# Minibinder substitutions against a formylmethanofuran dehydrogenase subunit E domain

The target is a formylmethanofuran dehydrogenase subunit E domain-containing protein from Bacillota.

Target sequence: MINNELWKKCAEHHGHECPGLAIGYRASLYAAELLGVEPSPGSGVSCVAETDKCPVDAVRVIFGCTEQNGKLSFDLTGEMALTFTAPGGKSVRLELTDLGHDLPKAEKFTLFHEAPTEDMFKVS

Starting binder sequence: MVSIKYLRDMHRRAIRYYREARESEEIPDEIRRELLRIFLEGIRILERWIEKVERGEEVDEEEVERVVDRILKAKNILYQFIGDY

A model of the two together, with the target as the first chain:
Amino acid sequence: MINNELWKKCAEHHGHECPGLAIGYRASLYAAELLGVEPSPGSGVSCVAETDKCPVDAVRVIFGCTEQNGKLSFDLTGEMALTFTAPGGKSVRLELTDLGHDLPKAEKFTLFHEAPTEDMFKVS
Amino acid sequence: MVSIKYLRDMHRRAIRYYREARESEEIPDEIRRELLRIFLEGIRILERWIEKVERGEEVDEEEVERVVDRILKAKNILYQFIGDY
């Protein structure tokens, strides 16, 4: 479990554990990998979120993105999608697939922590 | 410096959260009452701050952070009950 401590920080900030927080957690780690940056507040990453729900708290914790520091903004289309931009302008949009959509929340939670990342997100 | 756009965006979101809390059948009554109280208090404070900034007055950034944090924590509880994820 490479990032168990990081997950706990996300959950402490959020106030509970849920599938939506797991989505943001996994998306943030994947974005860091794709952009070649550390998953940390010092990485200079900014994010445009298409949702204002639970995934966003993981982005706040992992990358330090906030509306007040200008690193988090919203384009609320209603899609479960996050666009991350690294210093230098490289950008990736991660949109949740329909994986597990009809499952109960407890089963979604386990699935989103364990599924292959490429099954969870459409990358563009 | 707290921007008027930020206050207006947060105000619009808080109104949506309030409406969702009021209309849901999935929230225990005690929790619903508390969420509605928190959202309504936040909405009223945001309205006062929007008026102040429209007049060219400043608002305290630390107070804004505390109020927004309270609203967002209540939102997290709301979506614990009614969210799909």

All structures and outcomes here are predicted by computation, and none is measured.

## Helices 1 and 3 and the C-terminal tail

Trial 1 makes Leu72Asp in binder helix 3, where the leucine grazes the target's Arg60. Predicted affinity is essentially unchanged, and the starting design remains the incumbent. Asp72 forms a salt bridge with Arg60 but also lies near the target's Asp57, so attraction and repulsion may cancel.

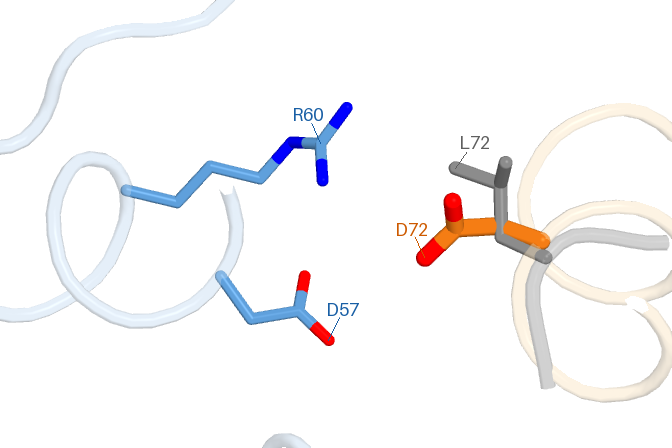
Leu72Asp beside target Asp57 and Arg60, with the old side chain gray, the new one orange and target residues blue. Throughout, dashed lines are the polar contacts of just the one model drawn; the text follows the consensus of the predictions, so the two can differ.

Trial 2 combines Val64Tyr in helix 3 with Gly83Glu in the tail. The valine brushes the target's Gln68, and the glycine backbone hydrogen-bonds to the target's Lys105. Predicted affinity decreases sharply, and the binder cannot be placed with confidence. Both substitutions add bulk, but this trial cannot separate their effects.

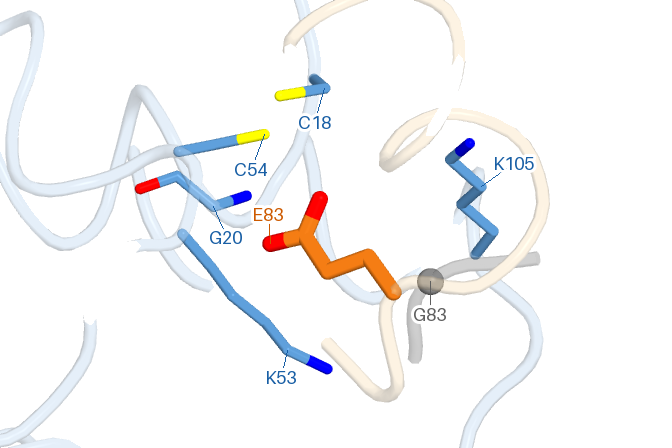
Gly83Glu with target Cys18, Gly20, Lys53, Cys54 and Lys105.

Trial 3 pairs Tyr6Met in helix 1 with Asp84Pro in the tail. The tyrosine rests against the target's Glu67 and Gln68, while the aspartate makes a backbone hydrogen bond to the target's Lys108. The pair decreases predicted affinity. Met6 retains only Glu67, Pro84 lies against the target's Lys53, and the binder's Gln80 loses its backbone bond to Lys105. Looser contact at both ends of the interface may be responsible.

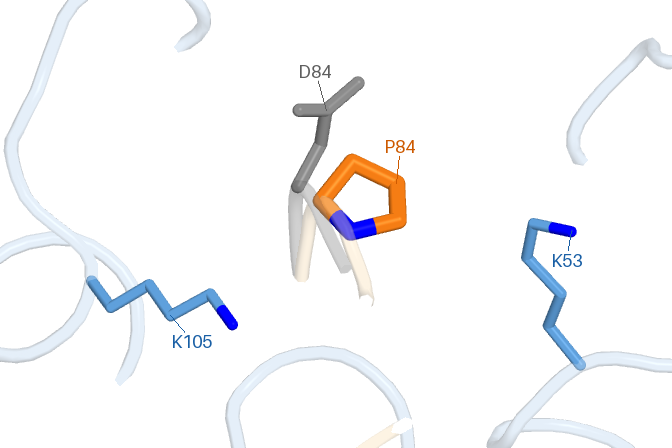
Asp84Pro near target Lys53 and Lys105.

Trial 4 introduces Tyr17Ser in helix 1 and Val64Ile. Tyr17 both packs against and hydrogen-bonds to the target's Asp52, whereas Val64 only skims the target's Gln68. Predicted affinity decreases. Neither new residue holds a stable contact, although the binder's Lys75 gains a salt bridge with Asp52. Serine is probably too short to replace the tyrosine, but the isoleucine may also contribute.

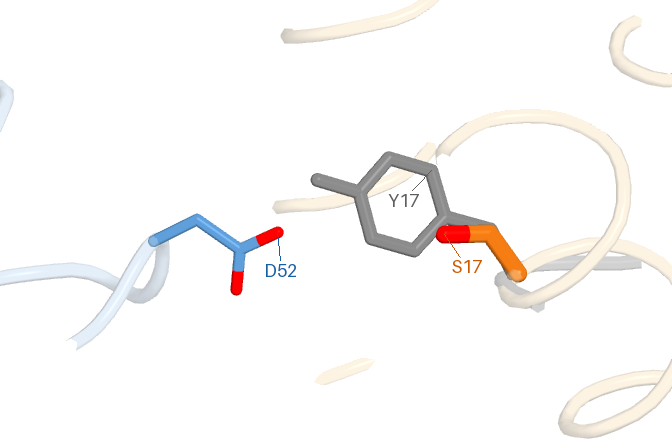
Tyr17Ser beside target Asp52.

Trial 5 tests Glu65Met in helix 3 with Tyr85Phe at the C-terminus. Glu65 leans on the target's Gln68, and Tyr85 nestles among the target's Pro19, Ile23, Met80, Leu96, Lys108 and Phe112. A large decrease in predicted affinity follows, with no reliable binding geometry. Phenylalanine keeps the ring, so the missing hydroxyl, the lost charge at position 65, or both may matter.

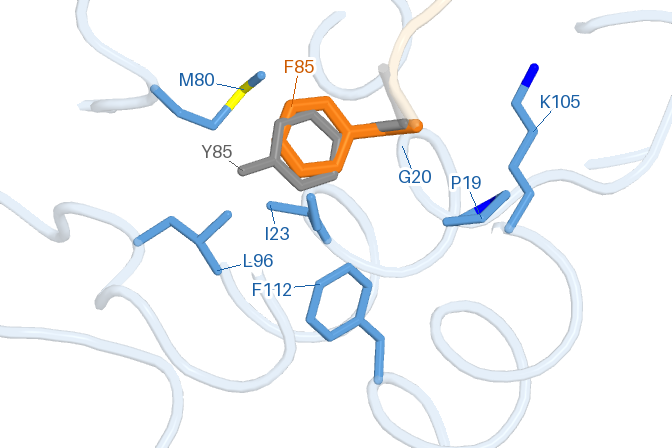
Tyr85Phe among target Pro19, Gly20, Ile23, Met80, Leu96, Lys105 and Phe112.

Trial 6 makes Val64Tyr alone, replacing the valine that lightly touches the target's Gln68. Predicted affinity decreases steeply, and the binder's placement is again uncertain. There is probably too little room for an aromatic ring here. This substitution could account for the result of trial 2, leaving the effect of Gly83Glu unknown.

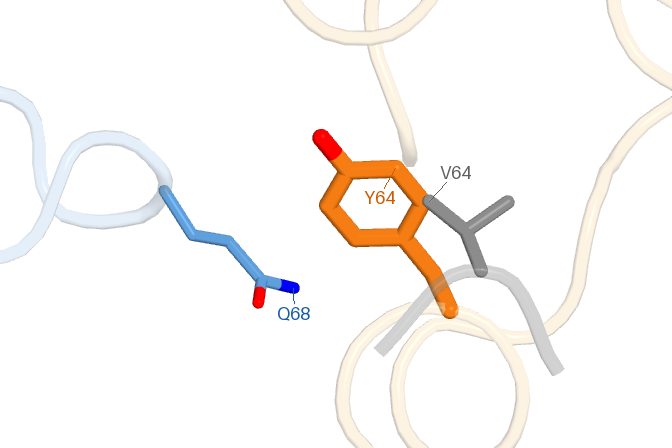
Val64Tyr next to target Gln68.

## The region around target Glu67 and His14

Trial 7 makes Asp9Ser in helix 1, where the aspartate has no lasting contact with the target. Predicted affinity increases, and this variant becomes the incumbent. Ser9 lightly touches the target's Glu67, and the binder's Arg13 trades its salt bridge with the target's Asp52 for packing against it. A small, neutral side chain plausibly sits more comfortably beside the acidic Glu67.

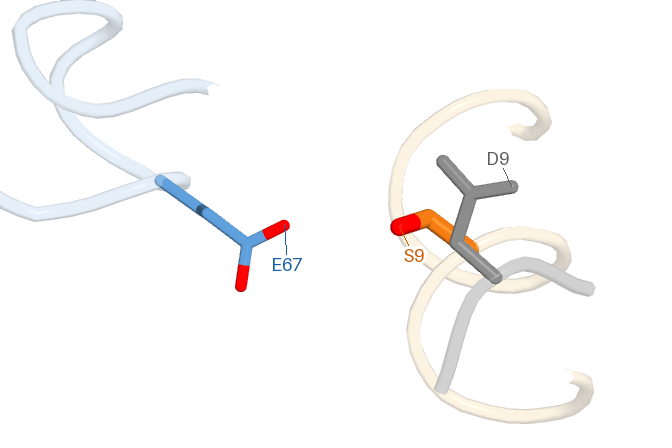
Asp9Ser beside target Glu67.

Trial 8 combines Lys73Asn and Asn76Leu in helix 3. Lys73 hydrogen-bonds to the backbone of the target's His13. Asn76 packs against the target's His14 and hydrogen-bonds to its backbone, its side chain and the target's Asp57. Predicted affinity decreases greatly, and no dependable complex emerges. Leucine cannot make the amide's hydrogen bonds, a likely cost, though shortening Lys73 may also hurt.

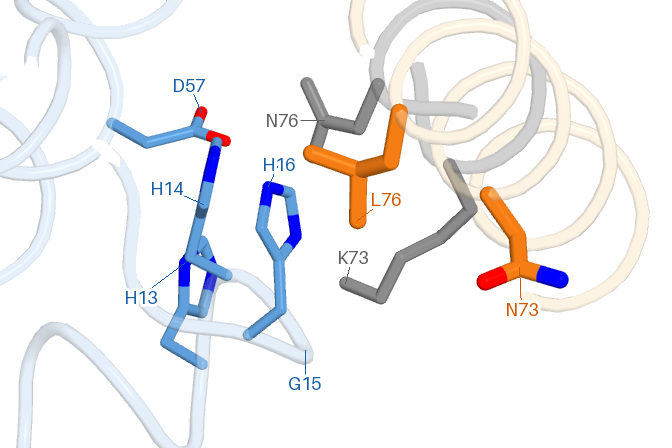
Asn76Leu and Lys73Asn with target His13, His14, Gly15, His16 and Asp57.

Trial 9 pairs Asn76Gln with Gly83Tyr, changing the asparagine bonded to the target's His14 and Asp57 and the glycine whose backbone meets the target's Lys105. The decrease in predicted affinity is large, and the binder has no well-defined position. Glutamine keeps the amide but extends it by one carbon, possibly beyond its partners. The added tyrosine prevents a firm attribution.

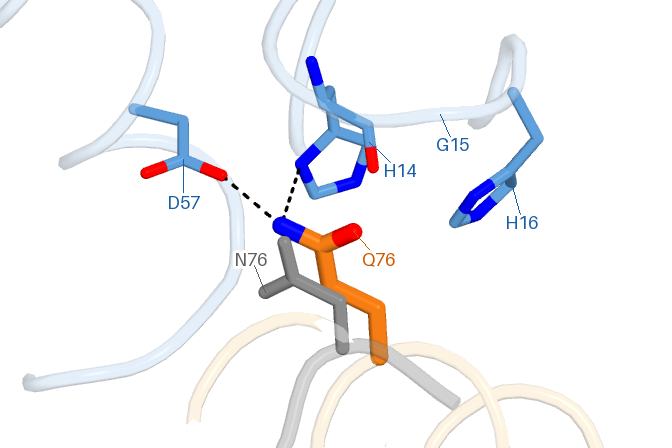
Asn76Gln with target His14, Gly15, His16 and Asp57.

Trial 10 introduces Tyr6Arg and Leu72His. The tyrosine lies against the target's Glu67 and Gln68, and the leucine just reaches the target's Arg60. Predicted affinity decreases. Arg6 preserves the packing but forms no salt bridge with Glu67. His72 hydrogen-bonds to the target's Asp57, while the binder's Lys73 loses its bond to the target's His13 backbone. This exchange does not clearly explain the decrease.

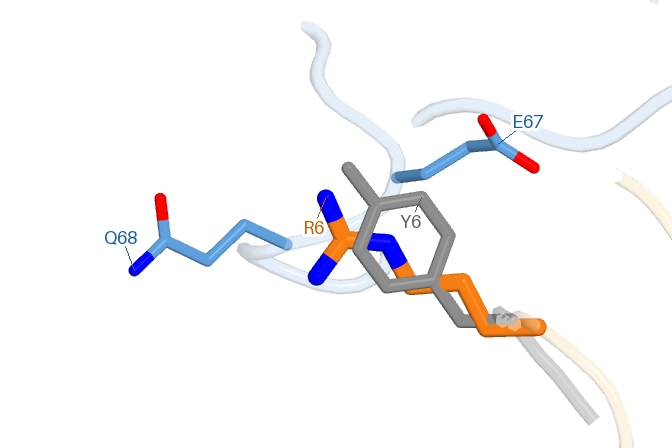
Tyr6Arg against target Glu67 and Gln68.

Trial 11 tests Arg13Ser in helix 1 with Lys75Leu in helix 3. Arg13 forms a salt bridge with the target's Glu67 and packs against its Asp52 and Phe74, despite the like charge of the target's Arg60 nearby. Lys75 hydrogen-bonds to the Asp52 backbone. Predicted affinity decreases markedly, leaving the binding mode unresolved. Removing both long, positive side chains probably leaves this acidic patch poorly matched.

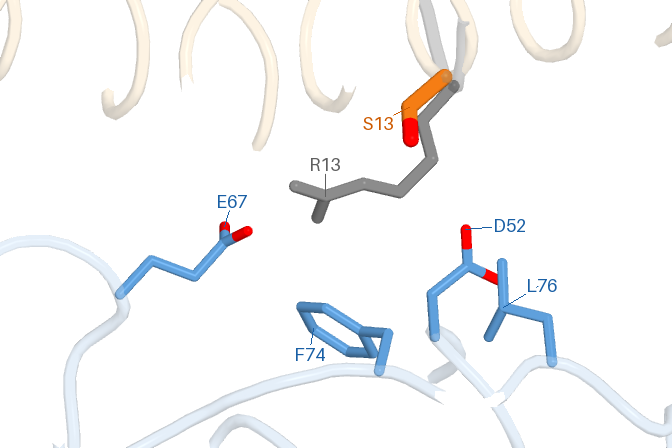
Arg13Ser, with the variant superposed on the earlier design's pose, near target Asp52, Glu67, Phe74 and Leu76.

Trial 12 makes Ser9Asn, replacing the serine that grazes the target's Glu67. The result is a large decrease in predicted affinity. Asn9 holds no stable contact, and the binder's Arg13 returns to its salt bridge with the target's Asp52. Asparagine is neutral but similar in shape to the original aspartate, which suggests that serine's advantage depends on small size and not simply on the absence of charge.

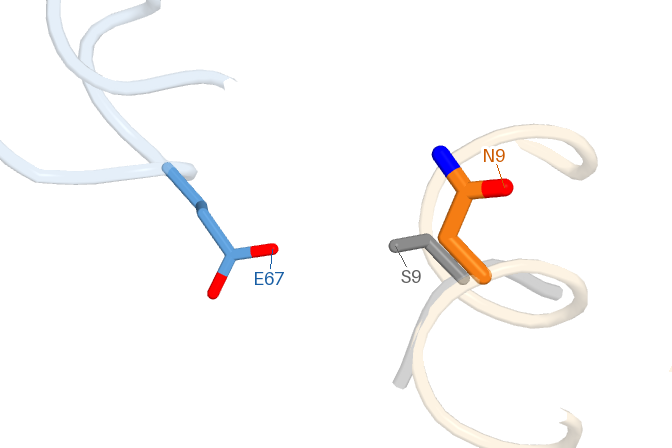
Ser9Asn beside target Glu67.

Trial 13 combines Tyr6Met with Gln80Lys in helix 3. Tyr6 contacts the target's Glu67 and Gln68, and Gln80 rests on the target's His16. Predicted affinity increases, and both substitutions enter the incumbent. The new side chains keep those contacts. The binder's Ser9 now hydrogen-bonds to Glu67, and its Met1 and Glu61 make backbone hydrogen bonds with Gln68, although Lys75 loses its bond to the target's Asp52. Flexible methionine may let helix 1 settle closer, but neither substitution is isolated, and Tyr6Met also appears in the unfavorable trial 3.

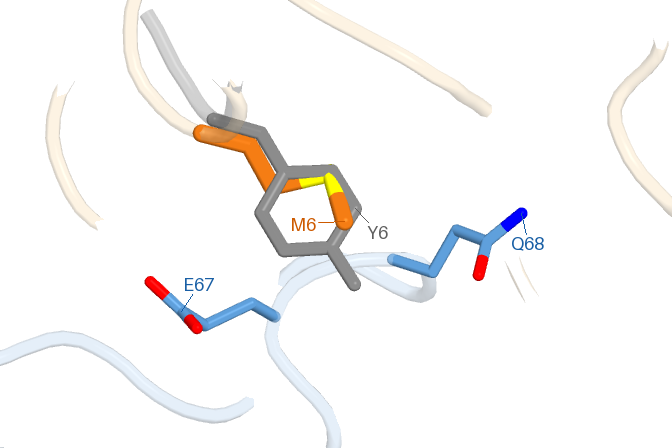
Tyr6Met against target Glu67 and Gln68.

## The tail and the helical core

Trial 14 makes Gly83Asp and Asp84Pro. The glycine backbone hydrogen-bonds to the target's Lys105, and Asp84 now only brushes the target's Lys105 and Lys108. With this pair, predicted affinity increases, giving a new incumbent. Asp83 keeps the backbone bond and adds a salt bridge with the target's Lys53, while Pro84 retains the light contacts. The binder's Met6 slips off target Gln68, and its Tyr85 off target Pro19. The tail's negative charge seems better placed, and proline may stiffen the chain, though their contributions cannot be separated.

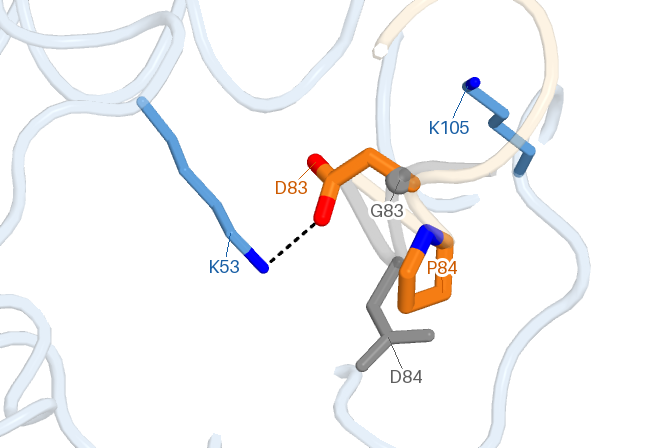
Gly83Asp and Asp84Pro with target Lys53 and Lys105.

Trial 15 pairs Arg13Met with Asp83Tyr. Arg13 bridges to the target's Glu67 and packs against its Asp52, Phe74 and Leu76. Asp83 pairs with the target's Lys53 and bonds through its backbone to Lys105. Predicted affinity decreases. Met13 still touches Asp52 and Phe74, and Tyr83 keeps the backbone bond while packing against Lys53 and the target's Cys54. Both salt bridges disappear, however, as do the hydrogen bonds from the binder's Ser9 and Glu61. The added packing apparently cannot replace these polar contacts.

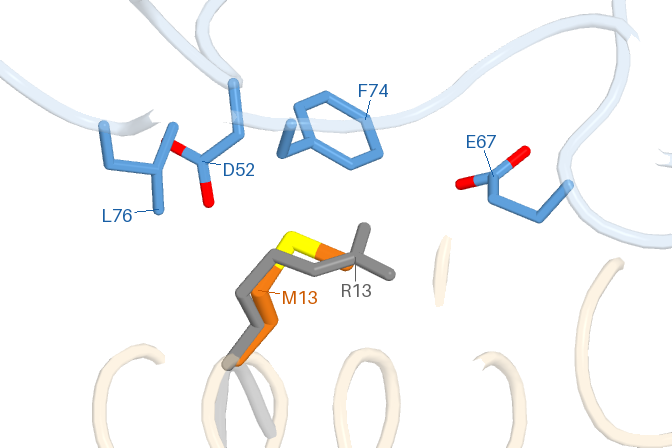
Arg13Met with target Asp52, Glu67, Phe74 and Leu76.

Trial 16 makes Glu30Asp in helix 2, where the glutamate has no persistent target contact. Predicted affinity holds about level, and the incumbent stays. Asp30 also makes no stable contact, so little effect is expected from a shorter side chain of the same charge.

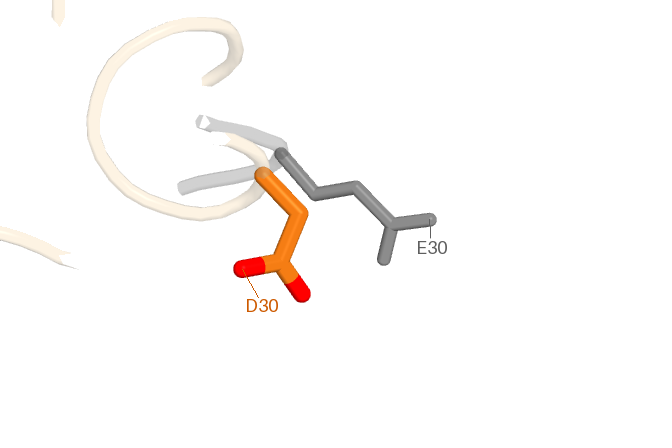
Glu30Asp, with no target residue near enough to be drawn.

Trial 17 makes Asn76His alone, replacing the amide that hydrogen-bonds to the target's His14 and Asp57. Predicted affinity decreases substantially. His76 packs against both and keeps a bond to Asp57, but the hydrogen bonds to His14 are gone. The binder's Val2 and Glu61 also lose contact with the target's Gln68. Together with the leucine and glutamine variants, this suggests that the site needs asparagine's particular length and bonding geometry.

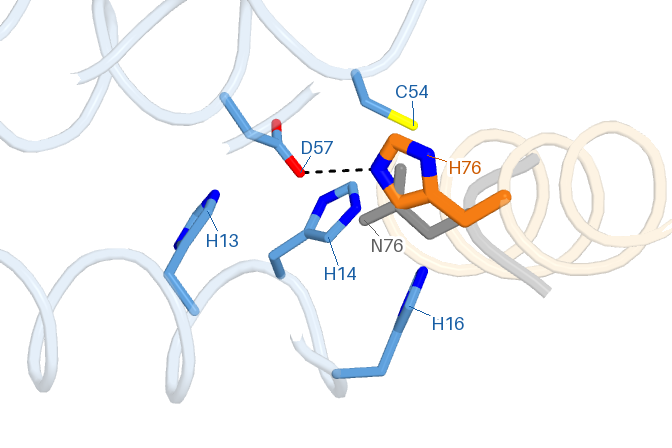
Asn76His with target His13, His14, His16, Cys54 and Asp57.

## The whole interface

The best design is the incumbent from trial 14, carrying Tyr6Met, Asp9Ser, Gln80Lys, Gly83Asp and Asp84Pro. Its predicted affinity is far higher than that of the starting design, and its interface is modelled with confidence.

Final binder sequence: MVSIKMLRSMHRRAIRYYREARESEEIPDEIRRELLRIFLEGIRILERWIEKVERGEEVDEEEVERVVDRILKAKNILYKFIDPY

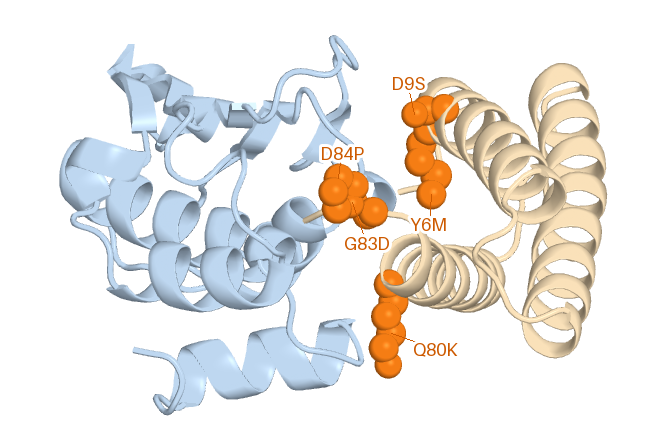
The final complex, with the target pale blue, the binder pale orange and side chains that differ from the start shown as orange spheres.

On helix 1, the predictions favor a small serine at position 9 and a long, positive arginine at 13, both engaging the target's Glu67, with methionine at 6 packing alongside. The binder's Arg16 and Tyr17 meet the target's Asp52 with a positive charge and a hydrogen-bonding ring.

On helix 3, they favor asparagine at 76 for the target's His14 and Asp57, while Tyr79 and Lys80 supply packing against the target's Lys53 and His16. In the tail, the preferred design has aspartate at 83 for the target's Lys53, proline at 84, and tyrosine at 85 in the largely hydrophobic pocket around the target's Ile23, Met80, Leu96 and Phe112.

The clearest substitutions to avoid, each tested alone, are tyrosine at binder position 64, asparagine at 9 and histidine at 76. Paired trials also argue, less directly, against removing the charges at 13 and 83, shortening Tyr17 or altering Tyr85. A new salt bridge beside a like charge, as at position 72, brings no predicted gain.